# Fitting a minibinder to a DUF4439 domain

How can a small protein cover an oily surface that is interspersed with charges? Burying nonpolar side chains releases ordered water, but burying a charge without a partner is costly. Our target, a DUF4439 domain-containing protein from Actinacidiphila bryophytorum, poses this problem at a site where leucines and valines lie among aspartates, arginines and histidines.

Target sequence: MDVVPLETAYLFLLAAAEDVSTARDGEDTTDWSAADRAIACVRLNDGVLATAAAELGKGRPVRFDNRPAMGGPAGTGVPTPEAFRENLRLVRESTRRLVALVAAMPDDAATTSLRVTLVAHDGESLVDQQITWGRLVHLWVTDHLPPCTARRTAARHP

Starting binder: VSLLILRVVFRIWLSDDDDEEEVEGIFDAAERYAEENFEGEEREELMRFLRYLRRHWRRYMERR

A model of the two together, with the target as the first chain:
Amino acid sequence: MDVVPLETAYLFLLAAAEDVSTARDGEDTTDWSAADRAIACVRLNDGVLATAAAELGKGRPVRFDNRPAMGGPAGTGVPTPEAFRENLRLVRESTRRLVALVAAMPDDAATTSLRVTLVAHDGESLVDQQITWGRLVHLWVTDHLPPCTARRTAARHP
Amino acid sequence: VSLLILRVVFRIWLSDDDDEEEVEGIFDAAERYAEENFEGEEREELMRFLRYLRRHWRRYMERR
Repeated sequence: MDVVPLETAYLFLLAAAEDVSTARDGEDTTDWSAADRAIACVRLNDGVLATAAAELGKGRPVRFDNRPAMGGPAGTGVPTPEAFRENLRLVRESTRRLVALVAAMPDDAATTSLRVTLVAHDGESLVDQQITWGRLVHLWVTDHLPPCTARRTAARHP
Repeated sequence: VSLLILRVVFRIWLSDDDDEEEVEGIFDAAERYAEENFEGEEREELMRFLRYLRRHWRRYMERR
């Protein structure tokens, strides 16, 4: 499948997250709690999409389900610049793997139908329907990742 | 469920939810789009569902 839009959207998101980690000496105003939450959000979202991609690549019935990400970023441990940099490294690696999975898919994989289940934080079902894999990836690129990038940019430059 | 609803859900529920003004703006834009691009029963259903989604999000923010 054409991976360029997906890869480009992740490059912008990761660049925005990286700007958080490059605070200068003596002027570090970084909110490390917000930075840690941003990285956790990317990891959760990568995981949901990567699970769907892996199952589709195996020819299995595919479901997209946001419940693994529904609890939001877990604020575990003390957010430090070192922990953030390590998490950012792990996210870059997981994103590269996701992009490779999608890139390896044949073009006709985009027409494969999958069940999308999206629930609210209280467990209420908001969406439960069939969509194509191509439409899901398109929504990811156009409606999920850009707002994530904008939020990181706004947090960095109040 | 229409593409409009999917777009709203992907923008709000699959990302962190820390900016109340931004999320309200997303709902306002979605309602405007529904008013301009749909008619009759379909528009009424979309508007009802958009108001339901907005209430659900506000309730979550209050409970935290």

The binder has 64 residues, so any higher residue number belongs to the target. Its first helix lies against target Leu118, Leu139 and Asp143, while its third reaches the region from His121 to Leu126. All structures and binding effects here are computed, and none has been tested experimentally. Each variant is built on and compared with the current lead, initially the starting design.

## 1. Arg11Leu

Arg11Leu is predicted to diminish binding sharply. Binder Arg11 forms a salt bridge with target Asp143 and a backbone hydrogen bond to Arg151, whereas the variant has no reliable pose. A short, nonpolar side chain probably suits these charged surroundings poorly. The lead is unchanged.

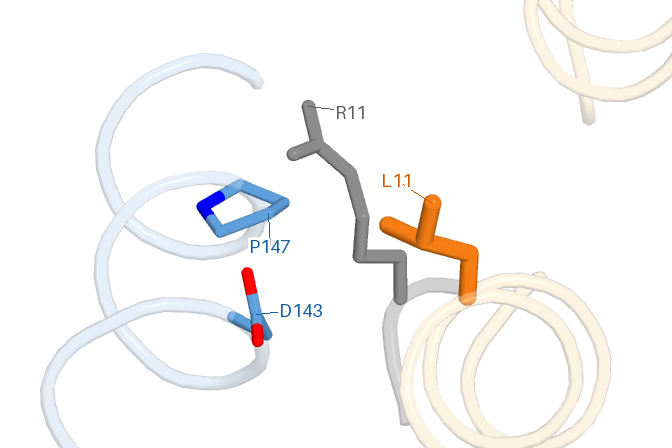
Arg11Leu near target Asp143 and Pro147, with the old side chain gray, the new one orange and target residues blue. These views use one predicted model apiece and draw its polar contacts as dashes; the text counts only contacts that most of the models share.

## 2. His56Lys

With His56Lys, the modelled interaction gets stronger. The histidine hydrogen-bonds to target Asp122 and touches Glu124. Lysine forms salt bridges with both and rests against Ala120 and Leu126, so its reach and positive charge plausibly suit this acidic loop. Binder Leu6 also trades Gln129 for Ile131. This variant becomes the current lead.

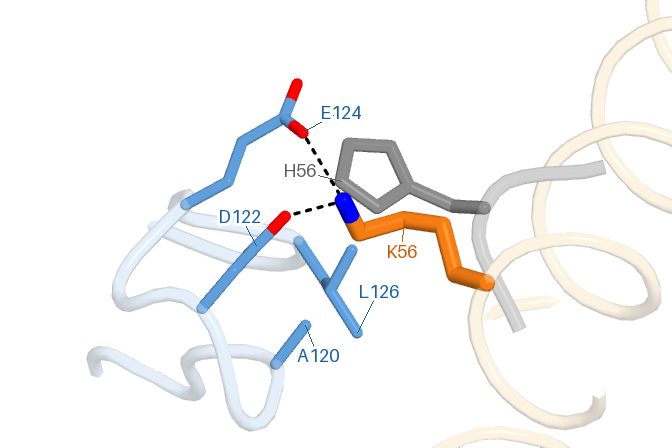
His56Lys beside target Ala120, Asp122, Glu124 and Leu126.

## 3. Leu6Asn/Arg7His

Leu6Asn/Arg7His weakens the modelled interaction greatly, and the variant is dropped. In the lead, binder Leu6 nestles against target Val127, Ile131 and Leu139, and Arg7 pairs with Asp143. The variant cannot be placed with confidence. Lost hydrophobic packing, lost charge pairing or both could be responsible.

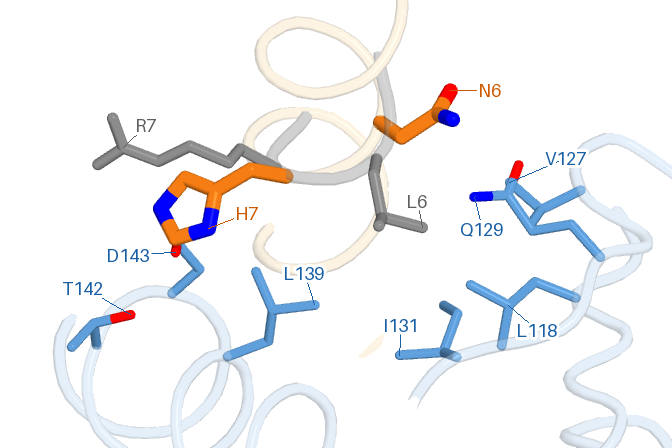
Leu6Asn/Arg7His overlaid on the earlier design's pose, near target Val127, Ile131, Leu139 and Asp143.

## 4. Phe10Leu/Asp19Pro

Phe10Leu/Asp19Pro is predicted to diminish binding. Binder Phe10 contacts target Leu118, Leu136, Leu139 and Asp143. Leucine loses Leu136 and Asp143, although it gains Trp140 and a backbone hydrogen bond to His144. Binder Pro19 merely grazes target Arg37, where aspartate had no steady partner. Poorer filling at position 10 is plausible, but the proline may contribute. Neither substitution is kept.

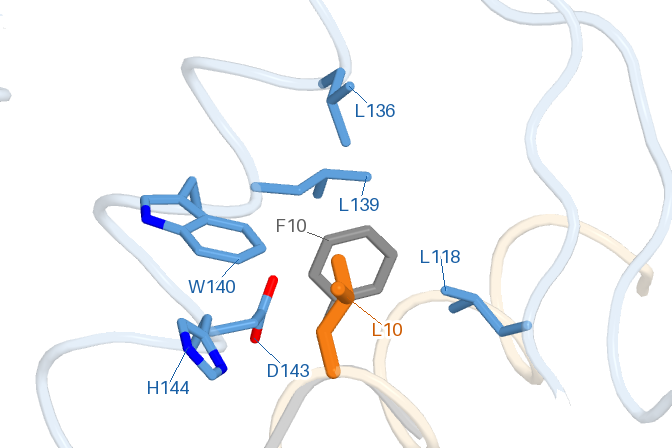
Phe10Leu among target Leu118, Leu136, Leu139, Trp140, Asp143 and His144.

## 5. Leu6Lys/Arg11Lys

For Leu6Lys/Arg11Lys, predicted binding falls steeply, and no dependable pose emerges. Lysine preserves the charge with which binder Arg11 meets target Asp143, but at position 6 it brings a charge to the nonpolar Val127, Ile131 and Leu139. That mismatch is the likelier cause, though it is not isolated. The lead stands.

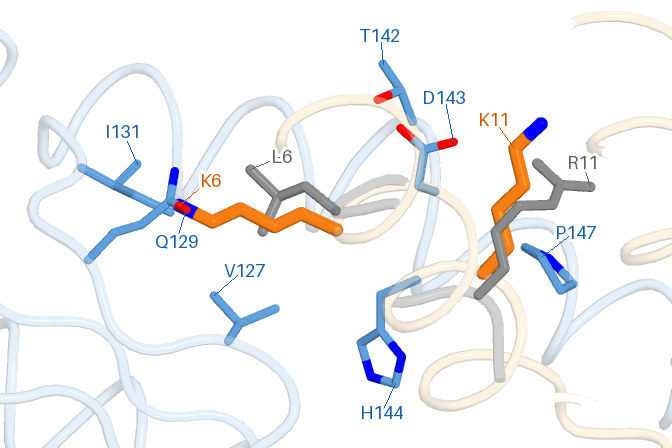
Leu6Lys/Arg11Lys superimposed on the earlier design's pose, near target Val127, Ile131, Asp143 and Pro147.

## 6. Arg7Tyr/Asp18Ile

The modelled interaction gets much weaker with Arg7Tyr/Asp18Ile. Binder Tyr7 still touches target Asp143 but cannot replace arginine's salt bridge. Binder Ile18 contacts Arg151, where aspartate had no lasting contact. The missing ion pair may explain the loss, although both substitutions remove a charge. The pair is discarded.

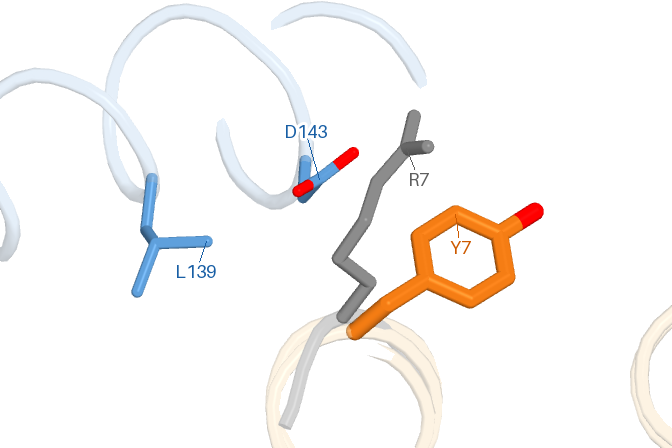
Arg7Tyr next to target Leu139 and Asp143.

## 7. Leu3Glu/Trp13Phe

Leu3Glu/Trp13Phe is predicted to boost binding. Binder position 3 moves from brushing target Leu139 to brushing Arg135, a suitable neighbor for glutamate. Phe13 retains tryptophan's contacts with target Ala120 and Leu126.

Nearby, binder Ser15 gains a hydrogen bond to the His144 backbone, and the backbones of Ser15 and Asp16 bond to Arg151. The helix may be seated better, though neither substitution can take sole credit. Binder Arg11 loses its salt bridge, so that bond appears dispensable. Both substitutions enter the current lead.

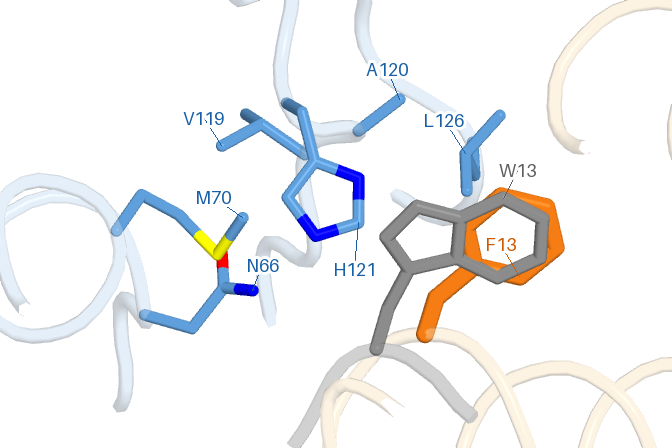
Trp13Phe near target Met70, Ala120, His121 and Leu126.

## 8. Phe10His/Asp16Ser

Phe10His/Asp16Ser makes the modelled interaction weaker. Histidine keeps a ring at binder position 10 but loses target Leu118 and Leu136, perhaps because it is smaller and more polar. Binder Ser16 still touches target Cys41 but lacks aspartate's hydrogen bonds to His121 and Arg151. Either loss could matter, and the lead is retained.

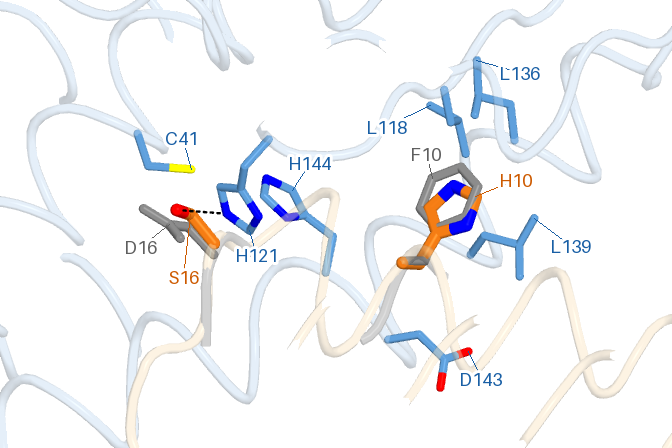
Phe10His/Asp16Ser with target Cys41, Leu118, His121, Leu136 and Leu139.

## 9. Asp16Asn

Asp16Asn leaves predicted binding essentially unchanged. Asparagine preserves the contact with target Cys41 and the hydrogen bond to His121. The backbone bond to Arg151 disappears, while binder Arg11 regains its salt bridge with Asp143. Shape and hydrogen bonding seem to matter more than charge here. The lead keeps aspartate.

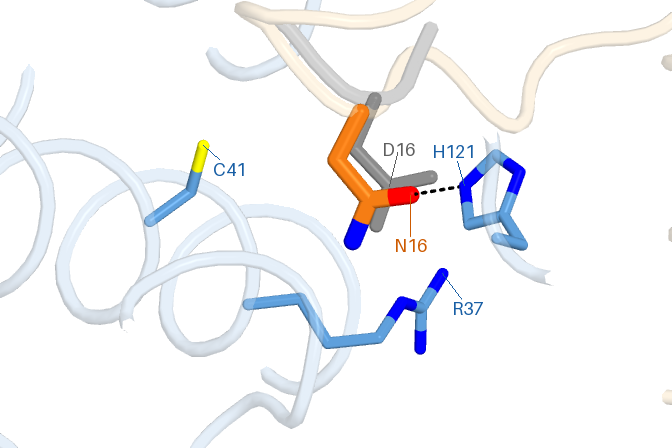
Asp16Asn beside target Arg37, Cys41 and His121.

## 10. Leu14Ile/Lys56Glu

Leu14Ile/Lys56Glu has little net effect on the modelled interaction. Binder Ile14 keeps the backbone bond to target Asn45, but trades packing against Asn45 and Trp140 for Leu118. Binder Glu56 gives up both of lysine's salt bridges and sits near the like-charged Asp122. A gain at 14 might offset a loss at 56, or the bridges may matter less than they appear to. Neither substitution is adopted.

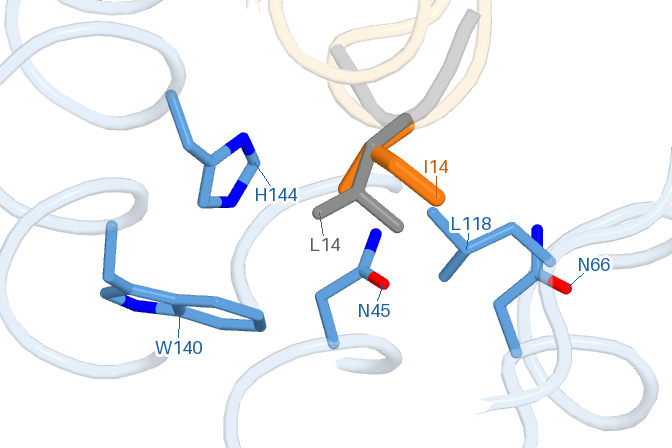
Leu14Ile among target Asn45, Asn66, Leu118, Trp140 and His144.

## 11. Glu3Asp/Arg11Lys

Predicted binding holds level with Glu3Asp/Arg11Lys. Binder Asp3 forms a salt bridge with target Arg135, which glutamate only brushed. Binder Lys11 retains the Pro147 contact and adds a salt bridge with Asp143. These ion pairs bring no evident gain, perhaps because water competes for the charges. The lead stays.

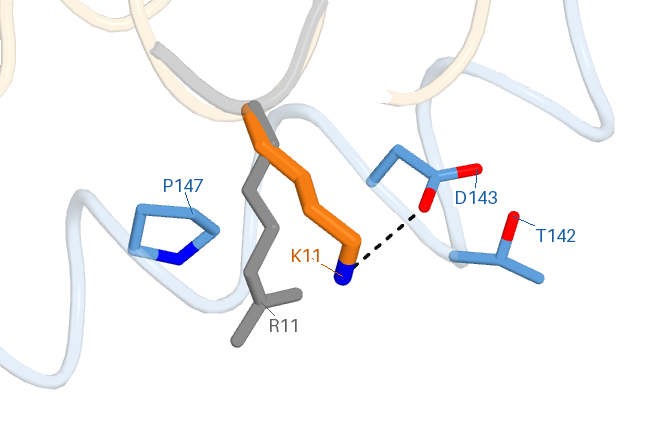
Arg11Lys near target Thr142, Asp143 and Pro147.

## 12. Leu14Val

Leu14Val is predicted to boost binding. Valine keeps the backbone bond to target Asn45 and the contact with His144, exchanging leucine's packing against Asn45, Asn66 and Trp140 for Leu118. Binder Phe10 now reaches Trp140, and the backbones of binder Arg11 and target Asp143 hydrogen-bond. Isoleucine accompanied similar changes in variant 10, suggesting that branching near the backbone helps the helix settle. This variant becomes the current lead.

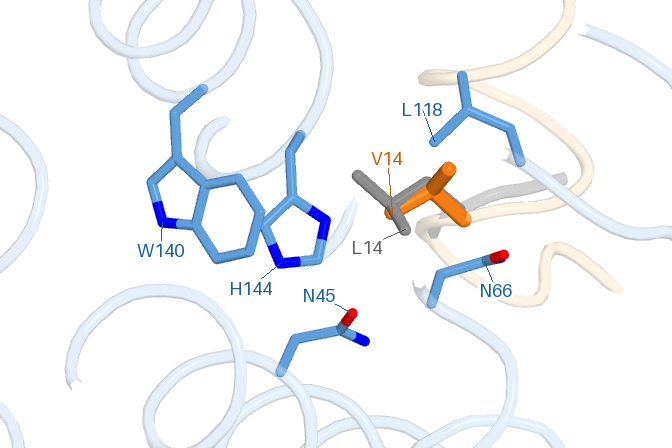
Leu14Val with target Asn45, Asn66, Leu118, Trp140 and His144.

## 13. Phe13His/Ser15Tyr

With Phe13His/Ser15Tyr, the modelled interaction gets far weaker, and the binder's placement becomes uncertain. In the lead, Phe13 covers target Ala120 and Leu126, while Ser15 hydrogen-bonds to His144 and Arg151. Histidine may be too polar for the first site, or tyrosine too bulky for the second. Neither is carried forward.

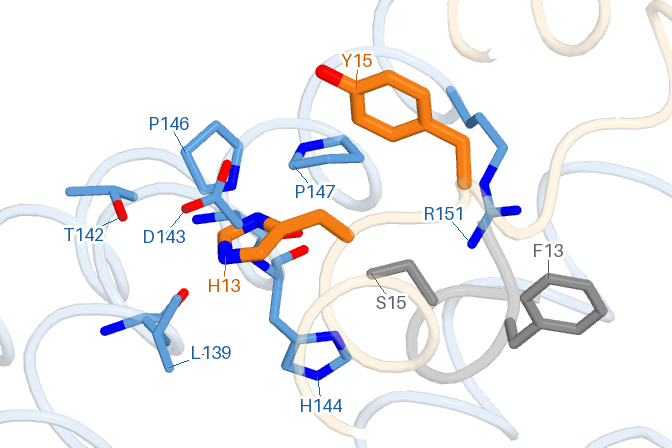
Phe13His/Ser15Tyr laid onto the earlier design's pose, near target Asp143, His144, Pro147 and Arg151.

## 14. Ser15Arg

Ser15Arg is predicted to diminish binding. Arginine reaches the target backbone at His144, Leu145 and Pro146, but serine's bond to the His144 side chain and its backbone bond to Arg151 are lost. Binder Asp16 also loses its bond to His121. The larger residue apparently disturbs a network that serine fits, and the lead is unchanged.

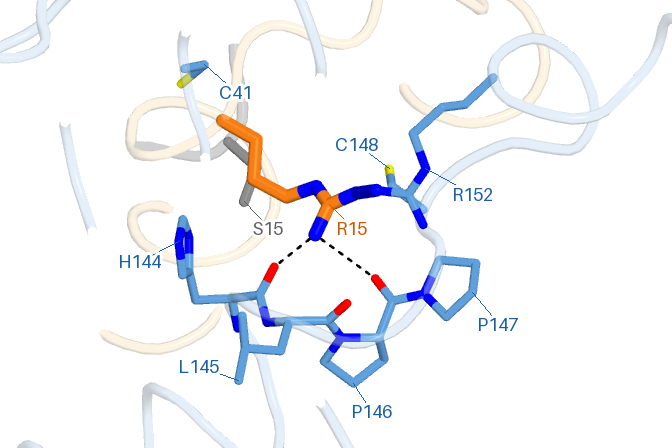
Ser15Arg beside target His144, Leu145, Pro146 and Pro147.

## 15. Arg11Lys/Asp18Glu

Arg11Lys/Asp18Glu neither strengthens nor weakens the modelled interaction appreciably. Binder Lys11 keeps the backbone bond to target Asp143, adding a salt bridge there and a contact with Pro147. Binder Glu18 pairs with target Arg37 just as aspartate does. Both positions seem to tolerate swaps that preserve charge, but the lead stays.

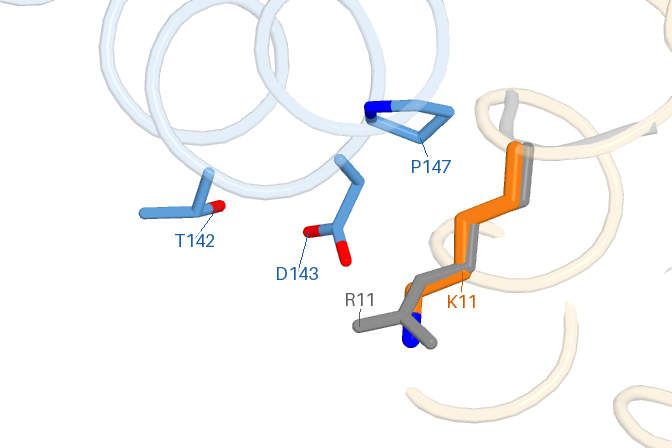
Arg11Lys alongside target Thr142, Asp143 and Pro147.

## 16. Arg64Met

Arg64Met makes no clear difference to predicted binding. The binder's terminal arginine lies near the like-charged target Arg37, and methionine replaces that encounter with packing. A mobile chain end may escape much of the repulsion anyway. The substitution is not kept.

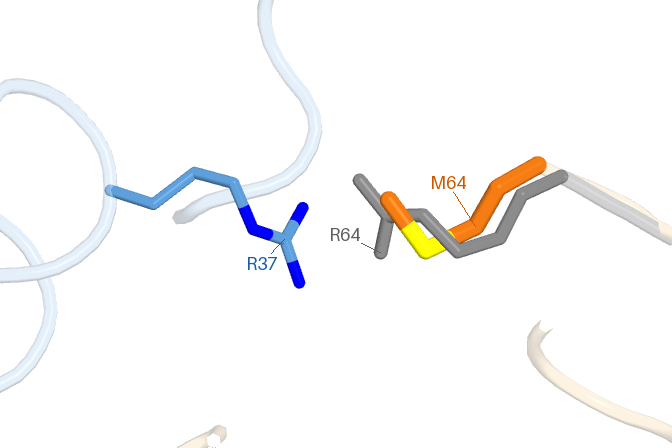
Arg64Met next to target Arg37.

## 17. Leu6Ile/Phe13Gly

Leu6Ile/Phe13Gly is predicted to diminish binding severely. Binder Ile6 keeps target Val127 and gains Leu118, but loses Ile131 and Leu139. Binder Gly13 abandons Ala120 and Leu126 and only skims Met70. The pose shifts, and binder Val1 loses its hold on Val127 and Gln129. Glycine both removes hydrophobic surface and tends to loosen helices, making it a likely contributor, though isoleucine may share the blame. The lead stands.

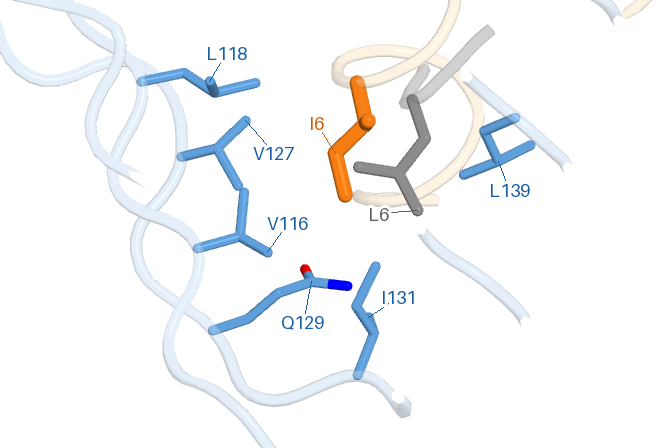
Leu6Ile among target Leu118, Val127, Ile131 and Leu139.

## The final design

The best design is variant 12, which carries Leu3Glu/Trp13Phe/Leu14Val/His56Lys. Its interface is modelled with confidence, and its predicted binding is much stronger than that of the starting design.

Final sequence: VSELILRVVFRIFVSDDDDEEEVEGIFDAAERYAEENFEGEEREELMRFLRYLRRKWRRYMERR

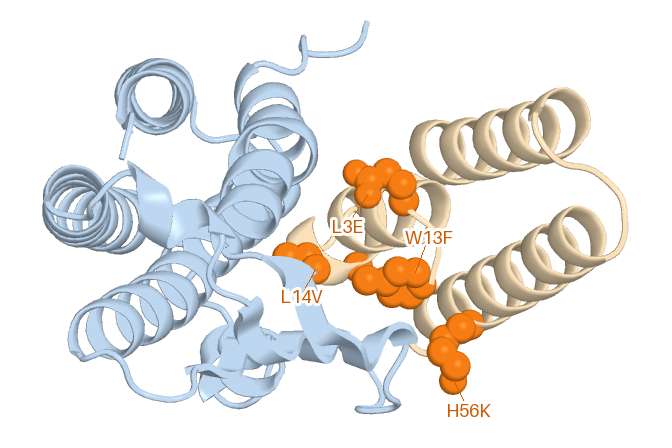
The final complex, with the target pale blue, the binder pale orange and side chains that differ from the start as orange spheres.

## What this target wants

The predictions favor a nonpolar face on the binder's first helix. Leu6 covers target Val127, Ile131 and Leu139; Phe10 fits among Leu118, Leu136, Leu139 and Trp140; an aromatic at 13 covers Ala120 and Leu126; and a compact valine at 14 meets Leu118 and His144.

Around that face, they favor arginine at binder position 7 and arginine or lysine at 11, both near target Asp143. A small serine suits 15, and aspartate or asparagine at 16 bonds to His121. Lysine is preferred over histidine at 56, beside Asp122 and Glu124, although glutamate is tolerated when paired with Leu14Ile. Acidic residues at binder positions 3 and 18 complement target Arg135 and Arg37.

The clearest things to avoid are leucine at 11 and arginine at 15, since each is predicted to weaken binding alone. Polar residues at 6, 10 or 13, a smaller residue at 10, glycine at 13 and loss of charge at 7 also look unfavorable, though that evidence comes from paired substitutions.